# Tuning a minibinder against an S24/S26 peptidase domain

The starting design was a helical minibinder of 65 residues, modelled against a peptidase S24/S26A/S26B/S26C domain-containing protein from Pseudomonadota. All structures and binding effects described here were predicted by computation, and nothing was measured.

Target sequence: MTEGCAANEPYALRVMGDSMEPEFPDGIVIIVEPGGVLQSGSYVVAMHEGQHIFRQLVIEEGERWLLCPLKEGYPTLEISGSSAIKGVVVQKAGRRRADRKHYY

Starting binder: GVMEIARELEKYPNDAEAAIEYLKRIAPSVDDAEVVEAFFLFARGLEEEKAREHFKAFFEWYLSQ

Folding the sequences together gives this model.
């Protein structure tokens, strides 16, 4: 998983599973920026129970930070703030160029 | 595949432009995700300065498409 990078180097991960469908289908590759800007709606990689998970960050009133799946059937997790987040998804890539998308 | 592409990129650890020229040649014939994955696999083995040069060249090309 971990790239051999300095603190702010981006890294690439292949998405495993369907929790972020339809936006991020199983097998798509995402580029993650560890120093990326966090805002409600960002797609993030976070550490949960010793494992990296891929979720959408939702920040609600009262500064409740939620890690939300895009597909039903997976739990929404509450975190205490940004410390659990390892980086922000800035790009995805699939089989074809048309599958590319920038995120900000 | 990914490992083959990454192995070929290892011929250019000090020449980011040559690495990207190789990727340009093969990109039409491979999955886009494989290009990205292979480049990142290769780049993680580079020292910091060389990695920075390669990432700069890669993103300039990749995002201009």
């Amino acid at each position: 998983m971990t790239e051999g990078c300095a603190a702010n180097e981006p890294y690439a991960l292949r998405v495993m599973g369907d929790s972020m469908e339809p936006e991020f289908p199983d097998g798509i590759v995402i580029i993650v920026e560890p120093g990326g800007v966090l805002q409600s709606g960002s797609y993030v990689v976070a550490m949960h129970e010793g494992q990296h998970i891929f979720r959408q960050l939702v920040i609600e009133e009262g500064e409740r930070w939620l890690l939300c799946p895009l597909k039903e059937g997976y739990p929404t997790l509450e975190i205490s703030g940004s410390s659990a987040i390892k980086g922000v998804v800035v790009q995805k890539a699939g089989r074809r160029r048309a599958d590319r998308k920038h995120y900000y | 595949g990914v490992m083959e592409i990454a192995r070929e990129l290892e011929k250019y650890p000090n020449d980011a432009e040559a690495a990207i020229e190789y990727l340009k040649r093969i990109a039409p014939s491979v999955d886009d995700a494989e290009v990205v994955e292979a480049f990142f696999l290769f780049a993680r083995g580079l020292e910091e300065e060389k990695a920075r040069e390669h990432f700069k060249a890669f993103f300039e090309w990749y995002l201009s498409q």

The binder met the target mainly through its third and fourth helices. Its Ala33, Val36, Phe40 and Phe59 covered a largely nonpolar patch that included target residues Pro10, Tyr11, Ala12, Val29 and Ile31. Around that patch, binder Asp31, Asp32 and Glu37 formed salt bridges with target Arg95, Arg100 and Arg14, respectively, while the start of helix 3 made backbone hydrogen bonds to target Gly94 and Arg95.

Each mutant was built on the baseline, the best design up to that point, and compared with it.

## 1. Ala51Arg

Computed binding went up with Ala51Arg. The alanine on helix 4 had only grazed target Glu9, whereas arginine lay against it and formed a salt bridge. Reach and positive charge probably both suited this acidic loop residue. The mutation joined the baseline.

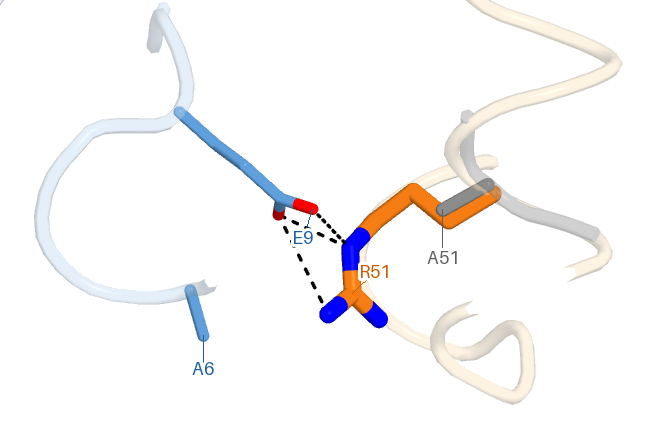
Ala51Arg beside target Ala6 and Glu9, with the old side chain gray, the new one orange and target residues blue. In every panel, a dashed line is a polar contact in that particular model; the text follows the consensus of the predictions, so the two can differ.

## 2. Asp31Gln + Phe59Trp

Asp31Gln + Phe59Trp was expected to be a much weaker binder. Binder Asp31, in a loop, had rested against target Arg95, and Phe59 on helix 4 against target Pro10 and Ile31. The mutant could not be placed reliably on the target. Lost charge or added bulk might have been responsible, but neither mutation was tested alone.

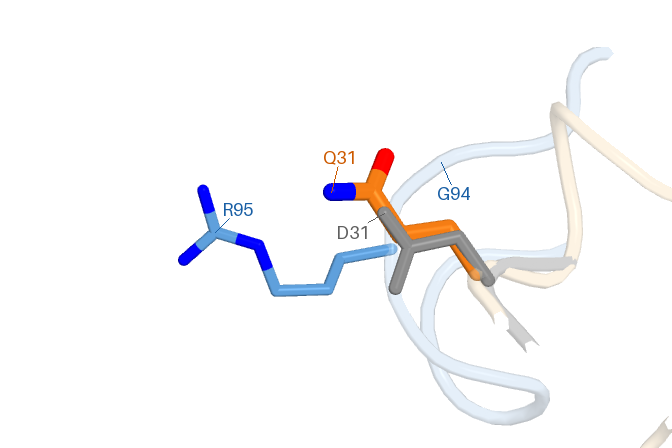
Asp31Gln near target Gly94 and Arg95.

## 3. Glu37Asp

Glu37Asp was predicted to destabilize the complex. Both acids formed a salt bridge from helix 3 to target Arg14, so the contacts alone did not explain the loss. Aspartate is one carbon shorter and may have made the pairing with poorer geometry.

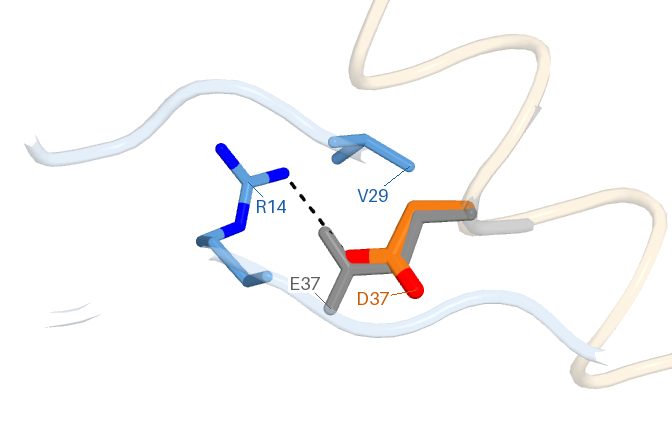
Glu37Asp with target Arg14 and Val29.

## 4. Phe40Leu

Computed binding fell sharply with Phe40Leu. From helix 3, the phenylalanine had touched target Pro10, Tyr11, Ala12 and Ile31, and with leucine no trustworthy binding arrangement emerged. A smaller, branched side chain probably could not cover this surface as the flat ring had.

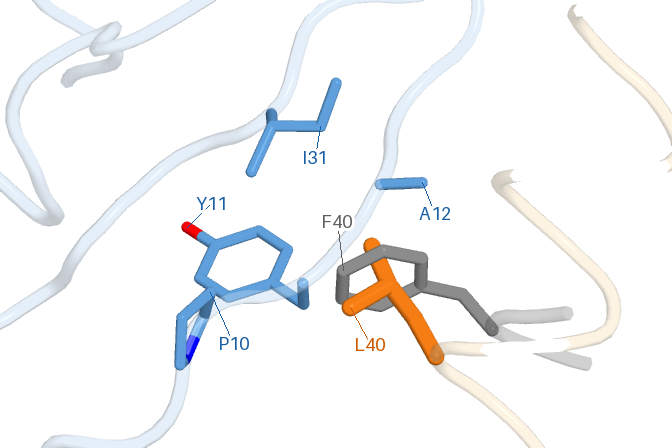
Phe40Leu among target Pro10, Tyr11, Ala12 and Ile31.

## 5. Leu63Phe

Leu63Phe left predicted binding about the same. Near the end of helix 4, leucine had made only glancing contact with target Gln91 and His102. Phenylalanine settled against Gln91, but more nonpolar surface apparently offered little beside a polar partner. The baseline kept leucine.

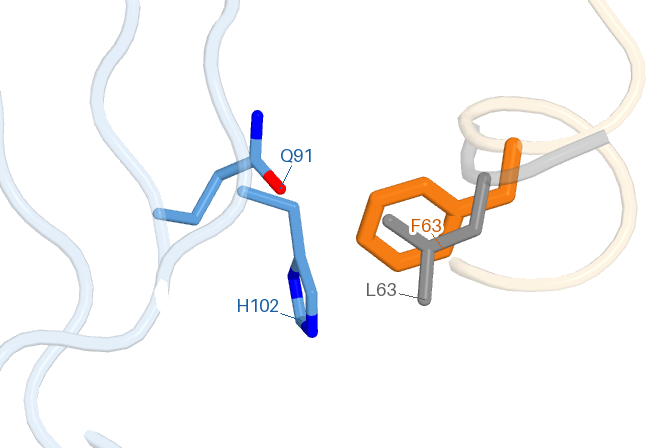
Leu63Phe beside target Gln91 and His102.

## 6. Phe40Trp

Phe40Trp was predicted to destabilize the complex severely. Phenylalanine's fit against target Pro10, Tyr11, Ala12 and Ile31 gave way to a complex too uncertain to interpret. Together with the leucine result, this suggested a site sensitive to size and shape, where being hydrophobic or aromatic was not enough.

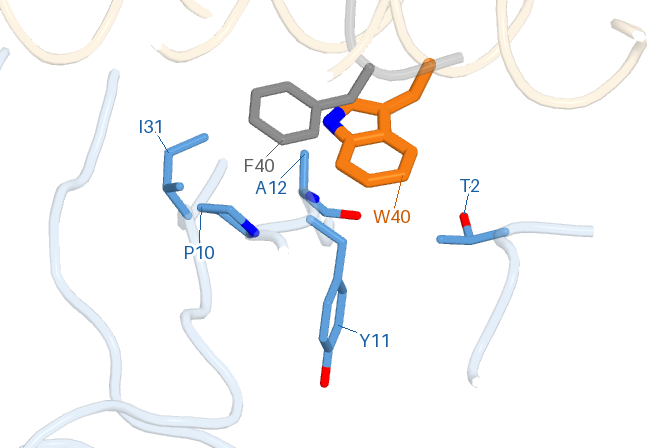
Phe40Trp with target Thr2, Pro10, Tyr11, Ala12 and Ile31.

## 7. Phe55Gly

The Phe55Gly mutant was expected to be a weaker binder. The ring had lain against target Glu9 and Pro10, while glycine held no consistent contact, although binder Ala33 gained one with target Ala93. Lost packing was a likely cause, and glycine's flexibility may also have loosened helix 4.

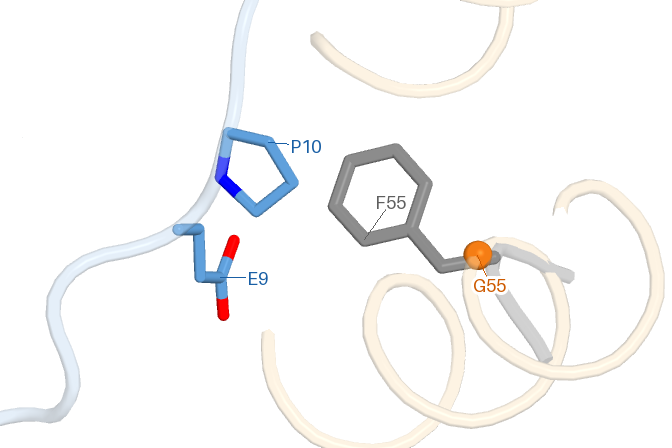
Phe55Gly next to target Glu9 and Pro10.

## 8. Tyr62Trp

With Tyr62Trp, computed binding hardly moved. The tyrosine on helix 4 had touched target Gln91 and Arg100 and hydrogen-bonded to the arginine. Tryptophan still leaned on Arg100 but bonded to Gln91 instead, and binder Asp32 lost its packing against Arg100. Gains and losses may have cancelled, and tyrosine stayed.

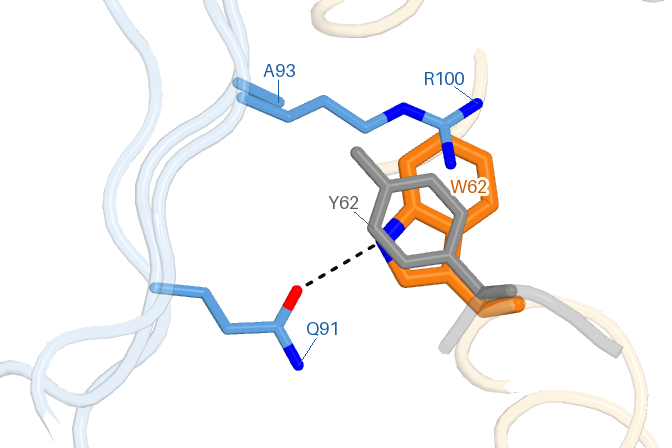
Tyr62Trp near target Gln91, Ala93 and Arg100.

## 9. Ala33His + Leu63Asn

Computed binding rose sharply with Ala33His + Leu63Asn. Histidine kept alanine's contacts with target Val29 and Gly94, including the backbone hydrogen bond, and also reached Ala93. Asparagine replaced leucine's marginal contacts with a hydrogen bond to target Gln91. Meanwhile, binder Asp32 shifted its packing from target Arg100 to Arg96 and lost its backbone bond to Gly94.

Fuller packing at 33 and a polar match at 63 could both have helped, though this mutant could not separate them. Both entered the baseline.

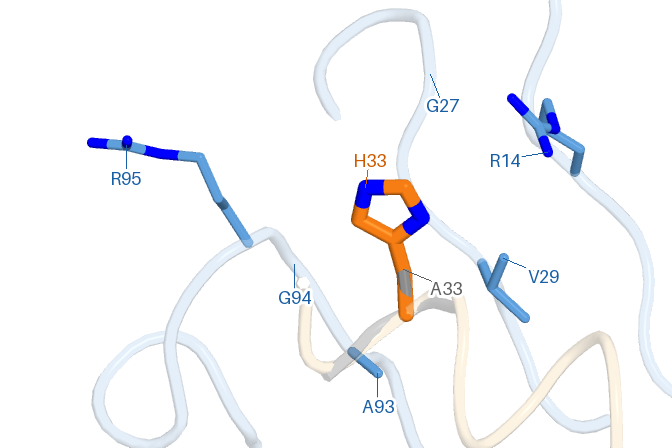
Ala33His amid target Arg14, Gly27, Val29, Ala93, Gly94 and Arg95.

## 10. Asn63Glu

Asn63Glu made no appreciable difference to predicted binding. The hydrogen bond to target Gln91 was exchanged for one to His102, suggesting that either polar partner could serve. Asparagine remained in the baseline.

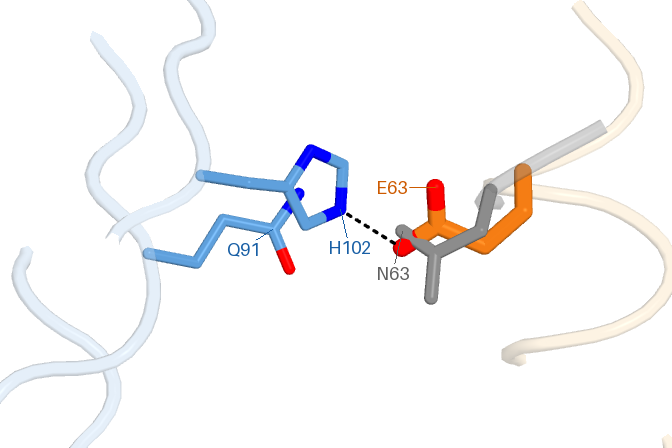
Asn63Glu with target Gln91 and His102.

## 11. Asn63Ser

Asn63Ser was expected to give a far weaker binder. Serine lost the hydrogen bond to target Gln91 and scarcely reached it or His102, while binder Asp32 regained packing against target Arg100. Although polar, serine was probably too short to bridge the gap.

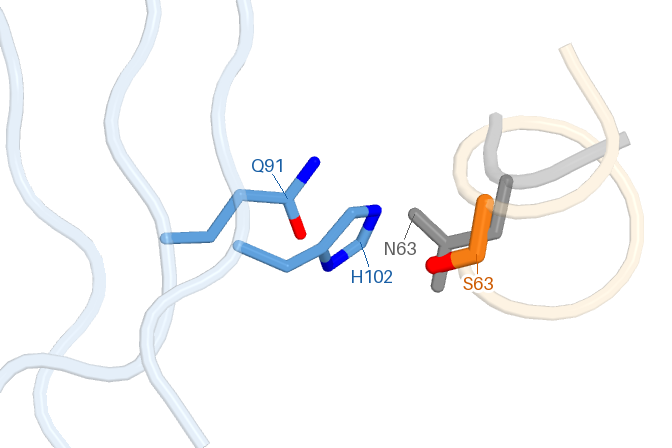
Asn63Ser beside target Gln91 and His102.

## 12. Phe55Ile

Phe55Ile was predicted to stabilize the complex. Isoleucine kept the contact with target Pro10 and gave up the one with Glu9, and binder Phe40 lost contact with target Ile31. These losses did not readily explain a gain, though a compact hydrophobic group may have suited the proline without crowding the charged glutamate. Isoleucine was carried forward.

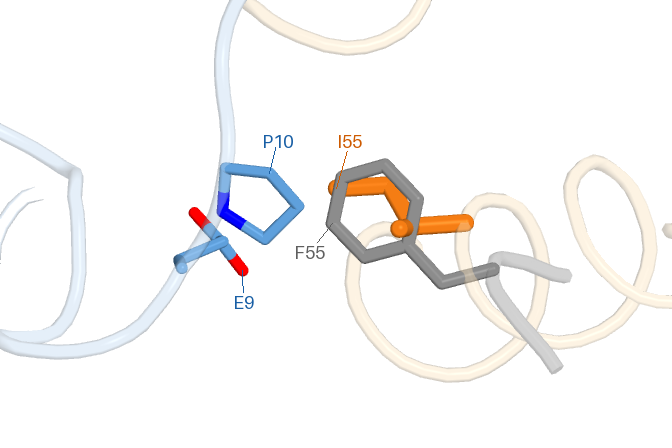
Phe55Ile next to target Glu9 and Pro10.

## 13. Arg51Tyr

Computed binding held roughly steady with Arg51Tyr. Tyrosine gave up the salt bridge to target Glu9, but lay against Cys5 and Glu9 and hydrogen-bonded to the Pro10 backbone. Binder Arg52 took over the pairing with Glu9, and binder Glu48 met target Ala6. This rearrangement may have compensated for the missing charge. The baseline retained Arg51.

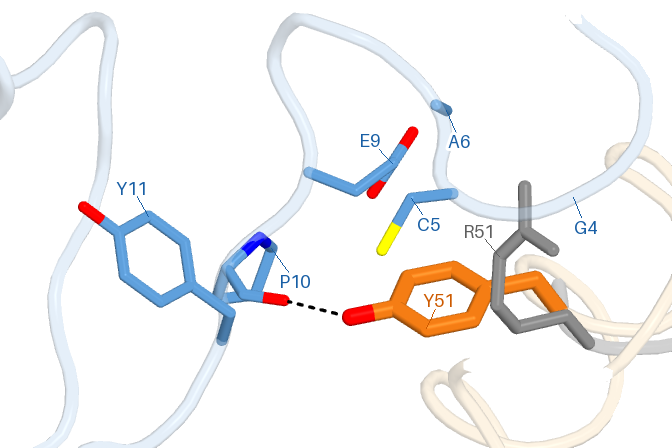
Arg51Tyr with target Gly4, Cys5, Ala6, Glu9, Pro10 and Tyr11.

## 14. Val36Met + Phe59Tyr

Val36Met + Phe59Tyr was predicted to destabilize the complex greatly. Methionine on helix 3 kept valine's contacts with target Val29 and Ile31 and extended to Gln91 and Ala93. Tyrosine only brushed target Pro10 and Ile31, where phenylalanine had packed, and binder Phe40 regained contact with Ile31. Methionine's length or a hydroxyl on a nonpolar patch could have disturbed the fit, but their effects were not isolated.

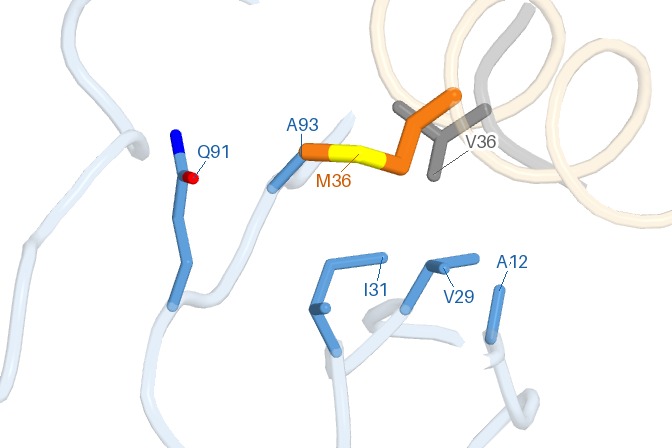
Val36Met among target Ala12, Val29, Ile31, Gln91 and Ala93.

## 15. Asn63Gln

Computed binding dropped steeply with Asn63Gln. Glutamine carried the same amide one carbon farther out, yet lost the hydrogen bond to target Gln91 and only skimmed it and His102. Binder Phe40 again touched target Ile31. Length alone could not explain the result, since the similarly sized glutamate had been tolerated. The likelier difference was that glutamate had found a hydrogen bond.

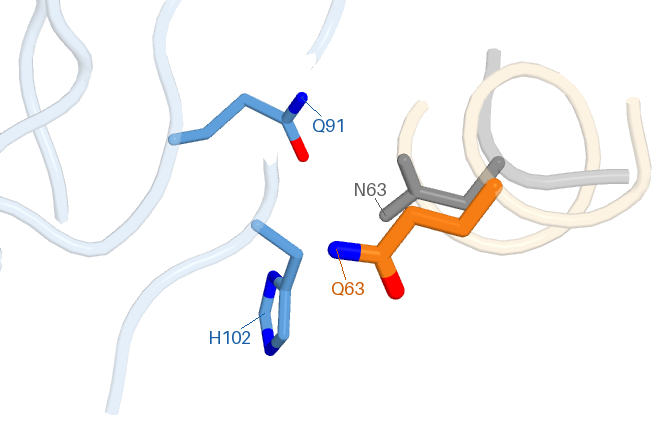
Asn63Gln near target Gln91 and His102.

## 16. Asp32Glu

The Asp32Glu mutant was expected to bind much more weakly. Glutamate preserved the backbone bond to target Arg95, the packing against Arg96 and the salt bridge with Arg100. It even added packing against Arg100 and a hydrogen bond to the Arg97 backbone. The contacts did not account for the loss, a reminder that more contacts need not mean a better design.

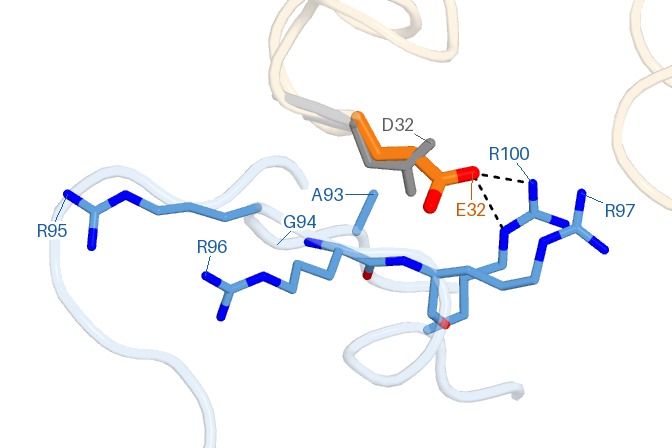
Asp32Glu alongside target Ala93, Gly94, Arg95, Arg96, Arg97 and Arg100.

## 17. Phe40Trp + Arg51Lys

With Phe40Trp + Arg51Lys, computed binding went down by a wide margin. Tryptophan kept the contacts with target Tyr11 and Ala12 and added a hydrogen bond to the Ala12 backbone. Lysine, despite its charge, lost the salt bridge to target Glu9 and made no lasting contact, though binder Arg52 moved against Glu9. Tryptophan's earlier result made it a suspect, but lysine may have contributed too.

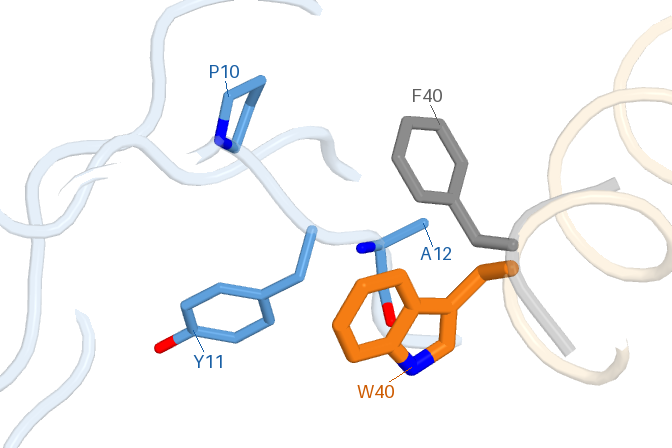
Phe40Trp beside target Pro10, Tyr11 and Ala12.

## The final design

The best design of the series carried Ala33His + Ala51Arg + Phe55Ile + Leu63Asn. It was expected to be a much stronger binder than the start, and its interface was modelled with confidence.

Final binder: GVMEIARELEKYPNDAEAAIEYLKRIAPSVDDHEVVEAFFLFARGLEEEKRREHIKAFFEWYNSQ

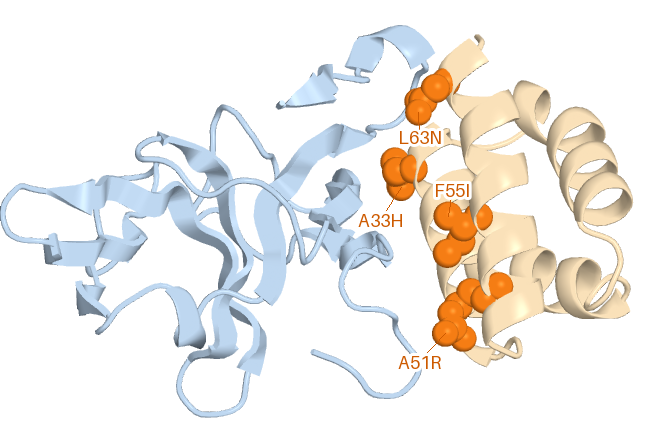
The final complex, with the target pale blue, the binder pale orange and side chains that differ from the start as orange spheres.

## What this target wants from a binder

The predictions favored a closely fitted nonpolar centre, with binder Val36 on target Val29 and Ile31, Phe40 on Tyr11 and Ala12, Phe59 on Pro10 and Ile31, and Ile55 on Pro10. Position 40 preferred phenylalanine to both leucine and tryptophan, while at 55 isoleucine beat phenylalanine and glycine fell behind. Larger residues at 36 and 59 fared badly, though only paired mutations tested them.

Around that centre, the favored design matched charges, with binder Asp31, Asp32 and Glu37 facing target Arg95, Arg100 and Arg14, and binder Arg51 facing target Glu9. Tyrosine was a comparable option at 51, as was tryptophan at 62 beside target Arg100. Binder His33 packed against the target and kept a backbone bond to Gly94, although its own contribution was never isolated. Position 63 did best with a side chain that hydrogen-bonded to target Gln91 or His102, as asparagine and glutamate did and serine did not.

The predictions also argued against treating similar residues as interchangeable. Asp32Glu, Glu37Asp and Asn63Gln each changed a side chain by a single carbon, and each lowered computed binding.